# Editing a nanobody against a DUF4402 domain-containing protein

The target is a DUF4402 domain-containing protein from Pseudomonadota.

Target sequence: MKSVVVALIALFTLHLAYNASSATTADISTHNSDQFYDINMEILVSGEITSKPRIILKVGGSGSIELSSDEDNYLIAVQTGSPQIESGEVLVPTSFDFTYETQGEAGKINTRMNLPLGQTVYLGSKTNMDGDVQLNASINVIAEAPKW

Starting nanobody, numbered sequentially along the chain: EVQLQASGGGLVQAGGSLRLSCAASGRTFSTYTMAWFRQAPGKEREFVTAINWDGGLRSYTDSVKGRFTISRDNAKNTVYLEMNSLKPEDTAVYYCATGRPDGDYITYDDSGYDYWGQGTQVTVSS

Backbone model:
């Protein structure tokens, strides 16, 4: 009977410990820090990739990436929503605001679309005097940022 | 291994300016992306800004864009954060962090950075 009583007390105390730890379940269950978007972009000028910026954002988060050189300046602002499932396909609501200065010209490409996972998607292009400026992107969901 | 030392914090009135420094020692600084994060009391640590190894790639969180500027001096193994138009909401401990170089790569997730400084306190009074 001592062993059974000790086992019951241990189970009871473990249950209370789990309940005490689970008192923060609302914080854990509402915390979306374990899912991220891995967003890979391509900037093309005259059909050639000039840069492949990559940003890791929390699901539903926003961020920006600026690329500067002596000759070129690029700014991409990204806004994301939660993944949606449509006809068995995962789509991510996104907004891309791309501002550029290159080859002596400035312009913008603004795109709102639901992106499928794992595909490089054309987001838009702008015709300049010396060739087109184009933005492509792909998006994936990951549990946490890649480690090095 | 990399050692990071953040400095330059202090008390400033709203609308004021501060310049933070993060000095690195150990491994070659010139190959690493550097970032600043901040943590206010009772809040999670959040991304502020980052700069890649040659300074050609930068990122800013929305709340500081246009007010904060990140730069680096690879000869001195130091990254700087110029903070202008400071607001009480900018009050936090500011941490510098670094990870592996990846040309055009930025992560807002603090788990993506391997090395962290001890932080420097910034307090903005209204």

All structures and outcomes here come from computation, and no affinity has been measured.

## 1. R100L/D102F/Y108L

Predicted affinity for the R100L/D102F/Y108L variant falls sharply from that of the starting nanobody, our first baseline. All three edits lie in CDR3. In the baseline, R100 rests on the target's terminal W148 and hydrogen bonds to its backbone, while D102 only grazes it. The binder's Y108 lies against target I55, L57 and G63, pairs backbone to backbone with I56, and hydrogen bonds to the S64 backbone.

Leucine offers neither the reach nor the polar groups of arginine or tyrosine. The variant has no reliable docked structure, however, so we cannot tell which edit does the damage.

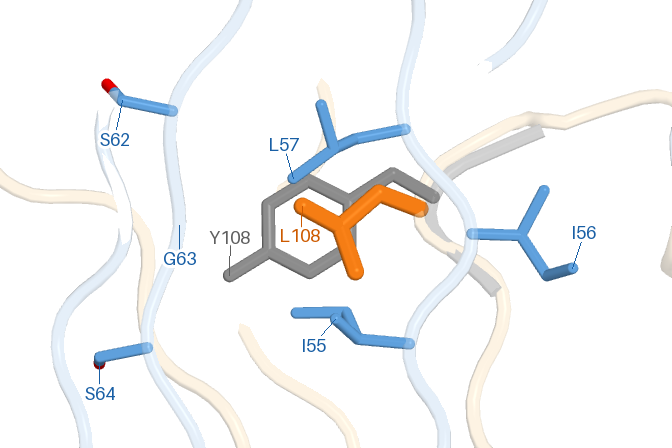
Y108L beside target I55, I56, L57 and S64, with the old side chain in gray, the new one in orange and target residues in blue. Dashes in these pictures mark polar contacts in a single prediction; the description keeps to bonds found in a majority of the models.

## 2. G56K/Y108R

G56K/Y108R likely makes a much poorer binder than the baseline. G56, in CDR2, normally makes a backbone hydrogen bond with target S68, and lysine adds bulk and restricts the backbone there. Arginine at 108 brings a charge to the largely nonpolar patch at target I55 and L57. Either could be disruptive, and again the complex cannot be modelled with confidence.

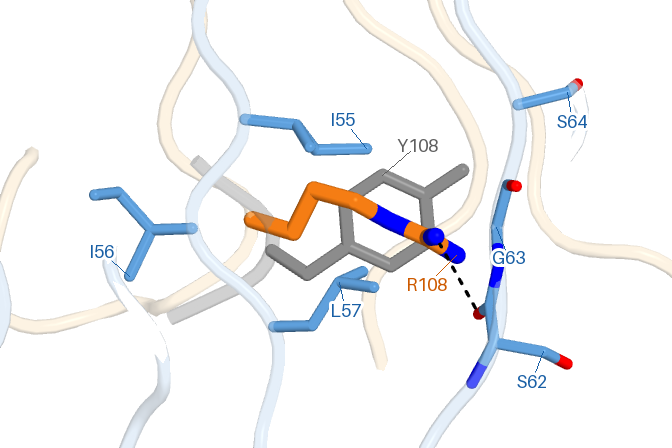
Y108R with target I55, I56, L57, G63 and S64.

## 3. I106E

Set against the baseline, I106E shows far weaker predicted binding. This CDR3 residue runs alongside a target strand, hydrogen bonding through its backbone to R54 and I56 while its side chain touches I65. Glutamate keeps the backbone pairing but gives up the I65 contact.

Elsewhere, the binder's Y108 loses its backbone bond to target I56, and the contacts around CDR2 rearrange. The likely problem is a carboxylate in hydrophobic surroundings, where shedding its water is costly.

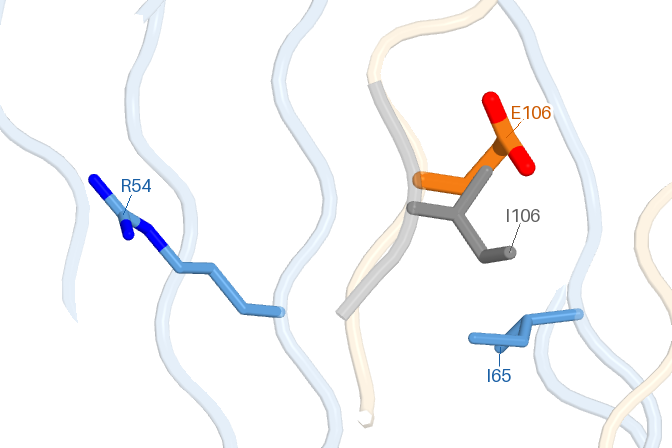
I106E with target R54 and I65.

## 4. L57R/G112Y

The modelled outcome of L57R/G112Y is a loss in target engagement. The binder's L57, in CDR2, sits against target I65 and L67. Arginine retains only L67, and framework Y60 comes away from target E66. In CDR3, G112 just brushes target A145, and the much larger tyrosine does little more, skimming A145 and P146.

A plausible reading is that arginine fits the aliphatic surface less well and tyrosine adds little, though the two edits are not separated.

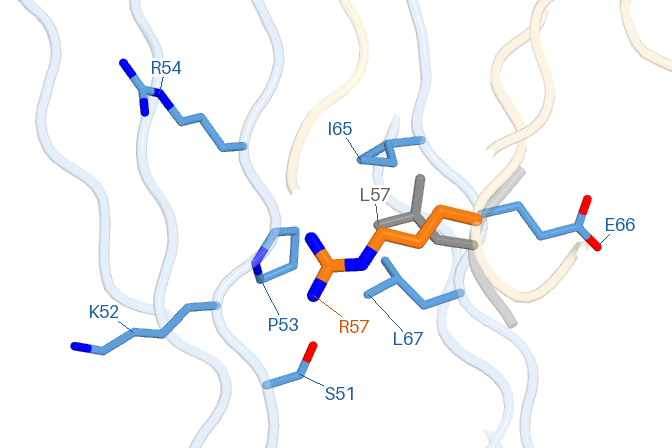
L57R with target P53, R54, I65, E66 and L67.

## 5. R100K/Y105K/I106L

Under R100K/Y105K/I106L, predicted affinity drops steeply. Lysine at 100 keeps the charge of arginine but loses its hold on target W148. The binder's Y105 had spanned target R54, I56 and W148. Lysine still reaches R54 and I56, but places a positive charge close to that of R54. L106 reproduces the isoleucine's contacts.

The binder's D109 also loses its hydrogen bond to the target A145 backbone. Charge repulsion and a looser grip on the target's tail are reasonable suspects.

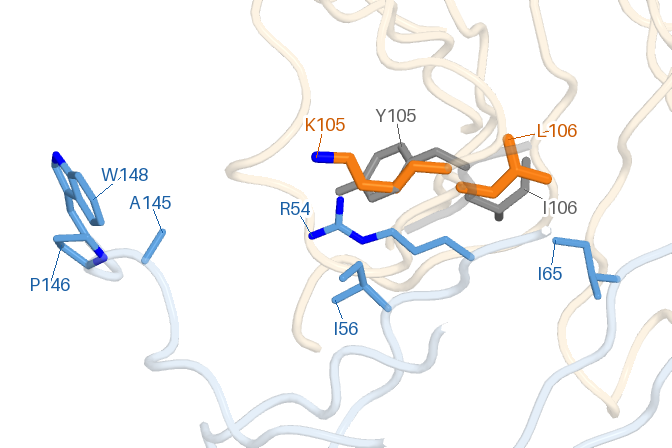
Y105K and I106L with target R54, I56, I65 and W148.

## 6. D104L/Y105L

Predicted affinity for the D104L/Y105L variant goes up. In CDR3, D104 had contributed only a backbone hydrogen bond with target R54. Leucine keeps that bond and adds packing against target K52, P53 and L67. Next door, L105 holds on to R54 and I56 but no longer reaches W148. Framework K65 also picks up a hydrogen bond to target S64.

The new nonpolar contact at 104 is the most obvious explanation, although neither edit is tested alone. Both are carried into the new baseline.

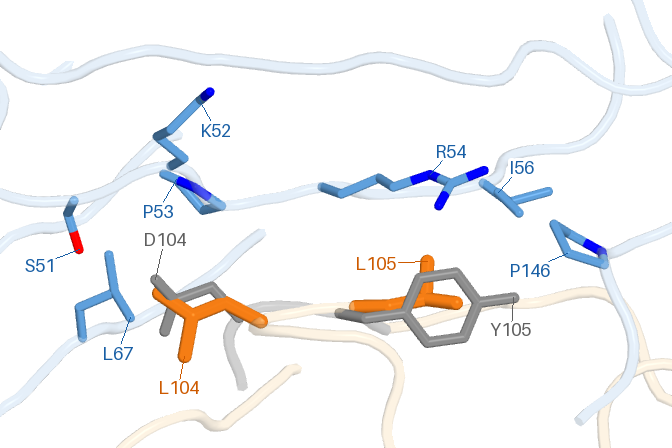
D104L and Y105L with target K52, P53, R54, I56 and L67.

## 7. L57I/Y108F

With L57I/Y108F, the nanobody is likely a poorer binder than the baseline. Isoleucine at 57 touches target L67 but slips off I65. Phenylalanine at 108 preserves the ring's contacts with target I55, L57 and G63 and the backbone bond to I56. Lacking a hydroxyl, it now simply leans on S64 without the hydrogen bond.

New packing from the binder's S59, L105 and D109 does not compensate. Either the missing hydroxyl or the altered branching at 57 could be responsible, so the baseline stands.

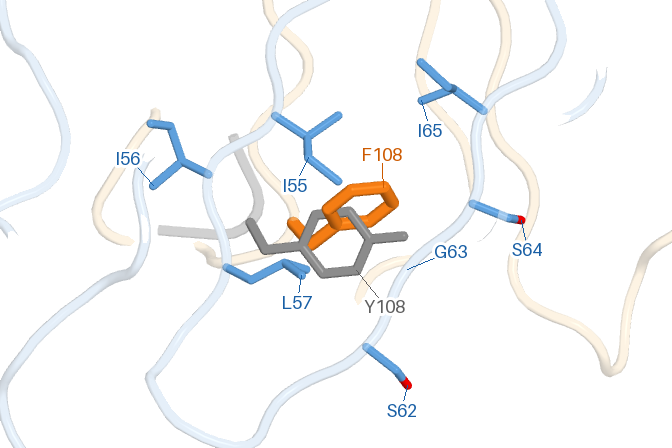
Y108F with target I55, I56, L57, G63 and S64.

## 8. L105Y/Y108G/S111G

Compared with the baseline, the computed binding of L105Y/Y108G/S111G is far inferior. L105Y restores the starting residue beside target R54 and I56. S111 bonds to target K147 through its backbone, which glycine could in principle still do.

Y108G removes the entire ring from target I55, L57 and G63 and makes CDR3 more flexible. That is the likeliest culprit on chemical grounds, but there is no trustworthy pose to check it against.

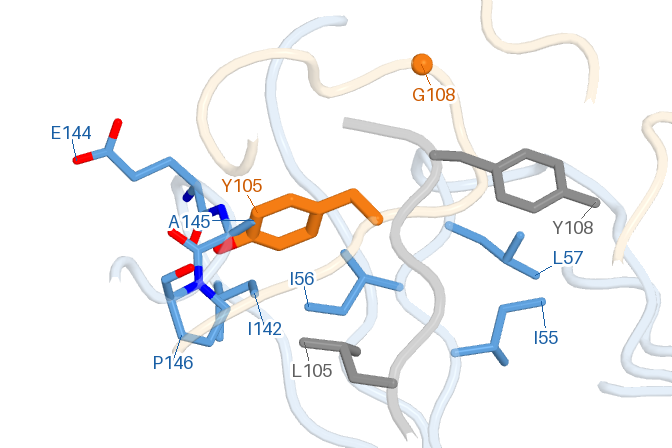
Y108G and L105Y, overlaid on the baseline's pose, with target I55, I56, L57, A145 and P146.

## 9. R100Y

R100Y brings a predicted improvement in engagement of the target. In the current baseline, the arginine only lies against target W148. Tyrosine keeps that contact, extends onto P146 and hydrogen bonds to the P146 backbone. The bond from binder K65 to target S64 disappears.

This is a single edit, so the gain belongs to it. An aromatic ring probably suits proline and tryptophan, which both present broad surfaces for stacking. Y100 joins the baseline.

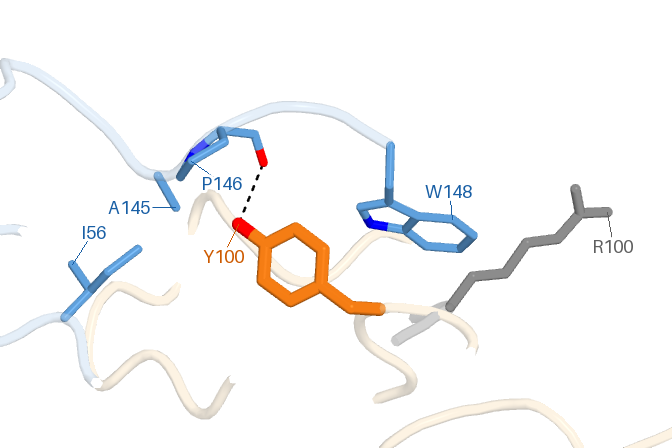
R100Y with target I56, A145, P146 and W148.

## 10. R58S/G99W/T107M

Under R58S/G99W/T107M, modelled affinity goes down. Serine at 58, in CDR2, keeps the backbone bond with target E66. In CDR3, tryptophan at 99 presses on target W148, which glycine hardly reached, and methionine at 107 adds P146 to the threonine's contacts with target I56 and A145.

Locally this looks like a gain, but the binder's Y32 leaves W148, Y60 leaves target E66, and Y100 loses its bond to P146. The larger side chains may displace their neighbours, though the contacts give no clear explanation.

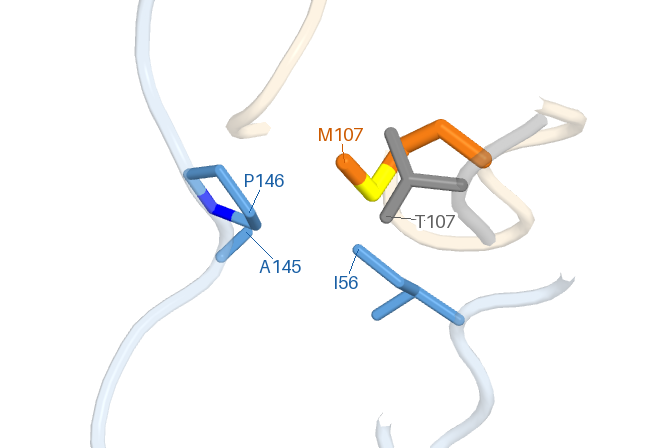
T107M with target I56, A145 and P146.

## 11. Y108Q

Predicted affinity for the Y108Q variant falls a long way. Glutamine preserves the backbone bond with target I56 and still touches target L57. It loses I55 and G63, however, and hydrogen bonds to the backbone of S62 instead of S64. The binder's L104 also lifts off target L67.

Here the effect of changing 108 is isolated. A slim polar side chain evidently cannot replace the tyrosine, probably because the site needs a broad ring as well as a well-placed hydrogen bond.

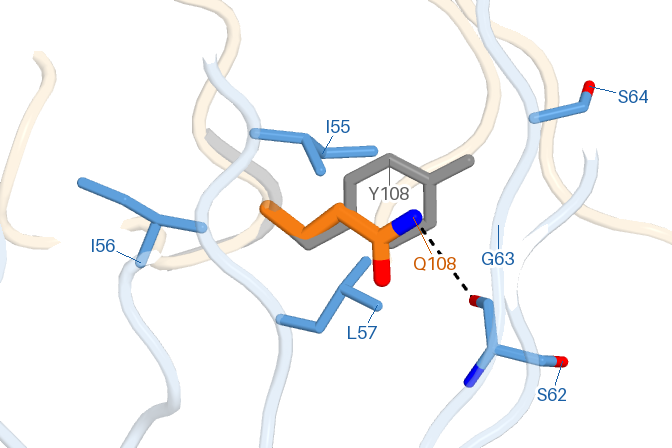
Y108Q with target I55, I56, L57, S62, G63 and S64.

## 12. L57I

L57I alone likely gives a weaker binder than the baseline. The leucine now touches only target L67, whereas isoleucine reaches both I65 and L67, so the local contacts do not explain the loss.

Further away, the binder's L104 loses target L67 and Y100 lets go of P146. Branching closer to the backbone may subtly alter how the loops sit. The result also means that the loss in design 7 cannot simply be assigned to Y108F.

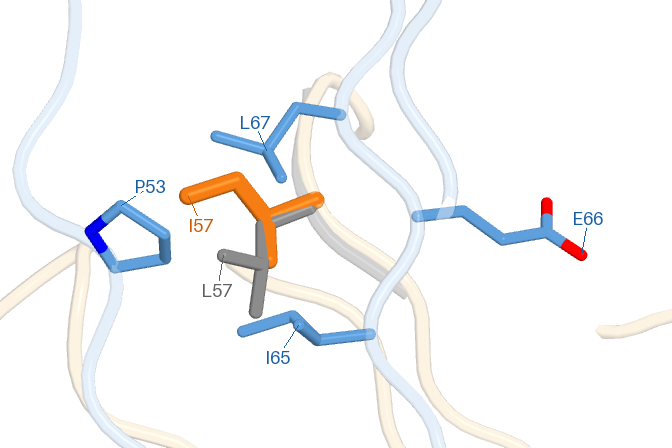
L57I with target P53, I65, E66 and L67.

## 13. L57N/R58S/D114Y

Measured against the baseline by prediction, L57N/R58S/D114Y binds far less well. Asparagine replaces the leucine against target L67 with a polar amide, and serine shortens the residue whose backbone pairs with target E66. At the end of CDR3, tyrosine adds bulk where D114 already touches target W148.

No dependable binding mode emerges. The result fits a preference for leucine at 57, but any of the edits could contribute.

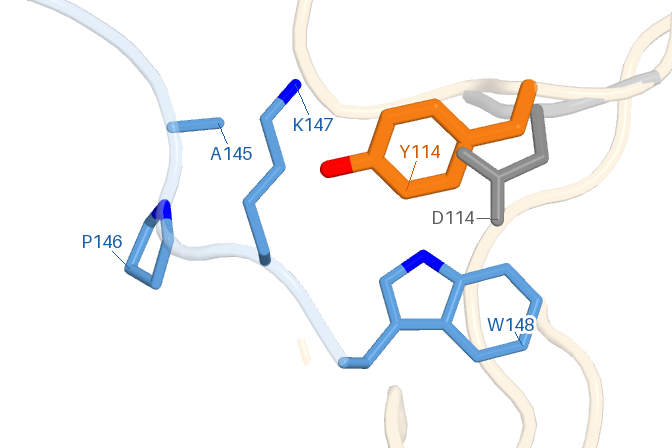
D114Y, overlaid on the baseline's pose, with target A145, P146, K147 and W148.

## 14. S59Y/P101L/G112D

The computed outcome of S59Y/P101L/G112D is a large loss. The small S59, in CDR2, hydrogen bonds to the target S64 backbone, and tyrosine may not fit there. P101 rests on target W148 and presumably stiffens CDR3, which leucine would not do. G112D introduces a charge at a position only lightly touching target A145 and W148.

The variant's placement on the target is too uncertain to choose among these explanations.

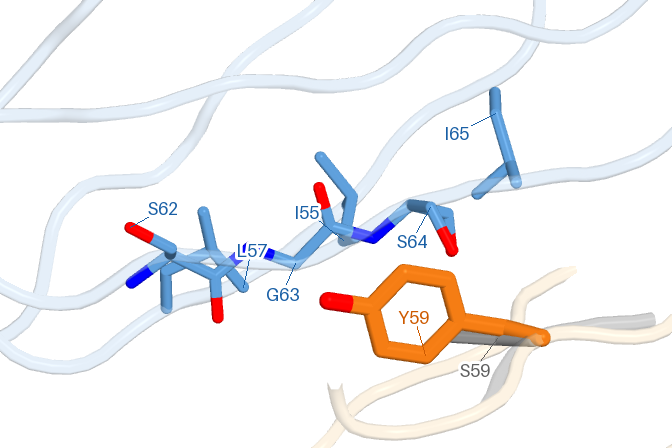
S59Y, overlaid on the baseline's pose, with target I55, L57, G63, S64 and I65.

## 15. G99I/L105Y/S111G

Under G99I/L105Y/S111G, predicted affinity goes up. Isoleucine at 99 turns a glancing contact with target W148 into real packing. Tyrosine at 105 keeps target R54 and I56 and extends to P146 and W148, while G111 retains the backbone bond to target K147. The binder's D102 also settles against W148, although Y32 leaves it and Y100 gives up P146.

Better enclosure of the target's tail may explain the gain, but no single edit can be credited. L105Y and S111G also appeared in design 8, which strengthens the suspicion against Y108G there. All three edits enter the baseline.

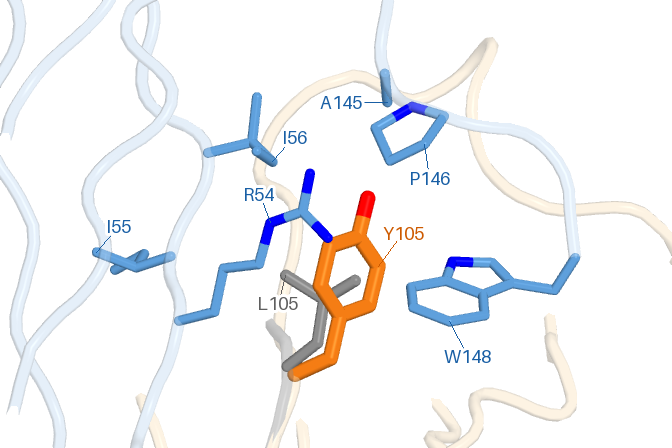
L105Y with target R54, I56, P146 and W148.

## 16. G56S/Y108E

G56S/Y108E is likely a much poorer binder than the baseline. Serine at 56 keeps the backbone bond with target S68. Glutamate at 108 holds on to target I56 and L57 but loses I55, G63 and the hydrogen bond to S64.

The whole nanobody shifts. Framework E44 loses its salt bridge to target K58, and Y60 detaches from target S64 and E66. As with glutamine, losing the ring at 108 is the probable cause, though G56S may contribute.

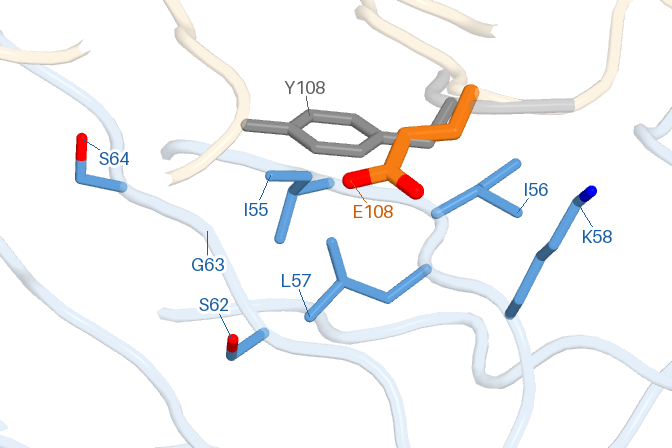
Y108E with target I55, I56, L57, K58, G63 and S64.

## What this target wants from a binder

The best design is design 15, which is predicted to bind far better than the starting nanobody, with a confidently modelled interface. It carries G99I/R100Y/D104L/S111G, with position 105 back at its original tyrosine.

Final sequence: EVQLQASGGGLVQAGGSLRLSCAASGRTFSTYTMAWFRQAPGKEREFVTAINWDGGLRSYTDSVKGRFTISRDNAKNTVYLEMNSLKPEDTAVYYCATIYPDGLYITYDDGGYDYWGQGTQVTVSS

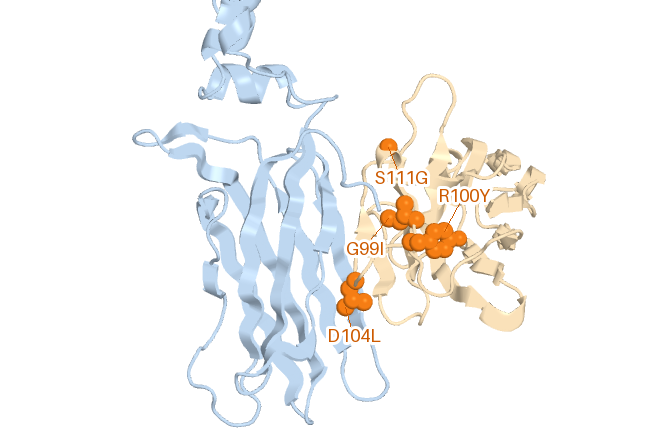
The final complex, with the target in pale blue, the binder in pale orange and side chains that differ from the start as orange spheres.

The predictions favor a binder that pairs with two target strands through its backbone. CDR3 residues 104, 106 and 108 bond to target R54 and I56, while binder residues 56, 58 and 60 follow target S68, E66 and S64. That pairing is not sufficient, since several weaker designs keep much of it.

Among the side chains, the clearest preference is for tyrosine at 108, with its ring on target I55, L57 and G63 and a hydrogen bond to S64. Every design that replaces it scores lower, and the one with phenylalanine suffers least. The predictions also favor a hydrophobic residue at 106, and leucine at 57 even over isoleucine. Leucine at 104 is part of a favorable pair of edits.

At the target's P146–W148 tail, the models favor aromatic and aliphatic side chains: tyrosine at 100, and I99 and Y105 in combination with G111, alongside the original P101. The binder's T107 and D109 hold target A145, and its E44 forms a salt bridge with target K58.

The predictions argue against charged or small polar residues at 108 and against glutamate at 106, and, less directly, against lysine beside target R54. Extra bulk and extra contacts do not by themselves improve predicted binding.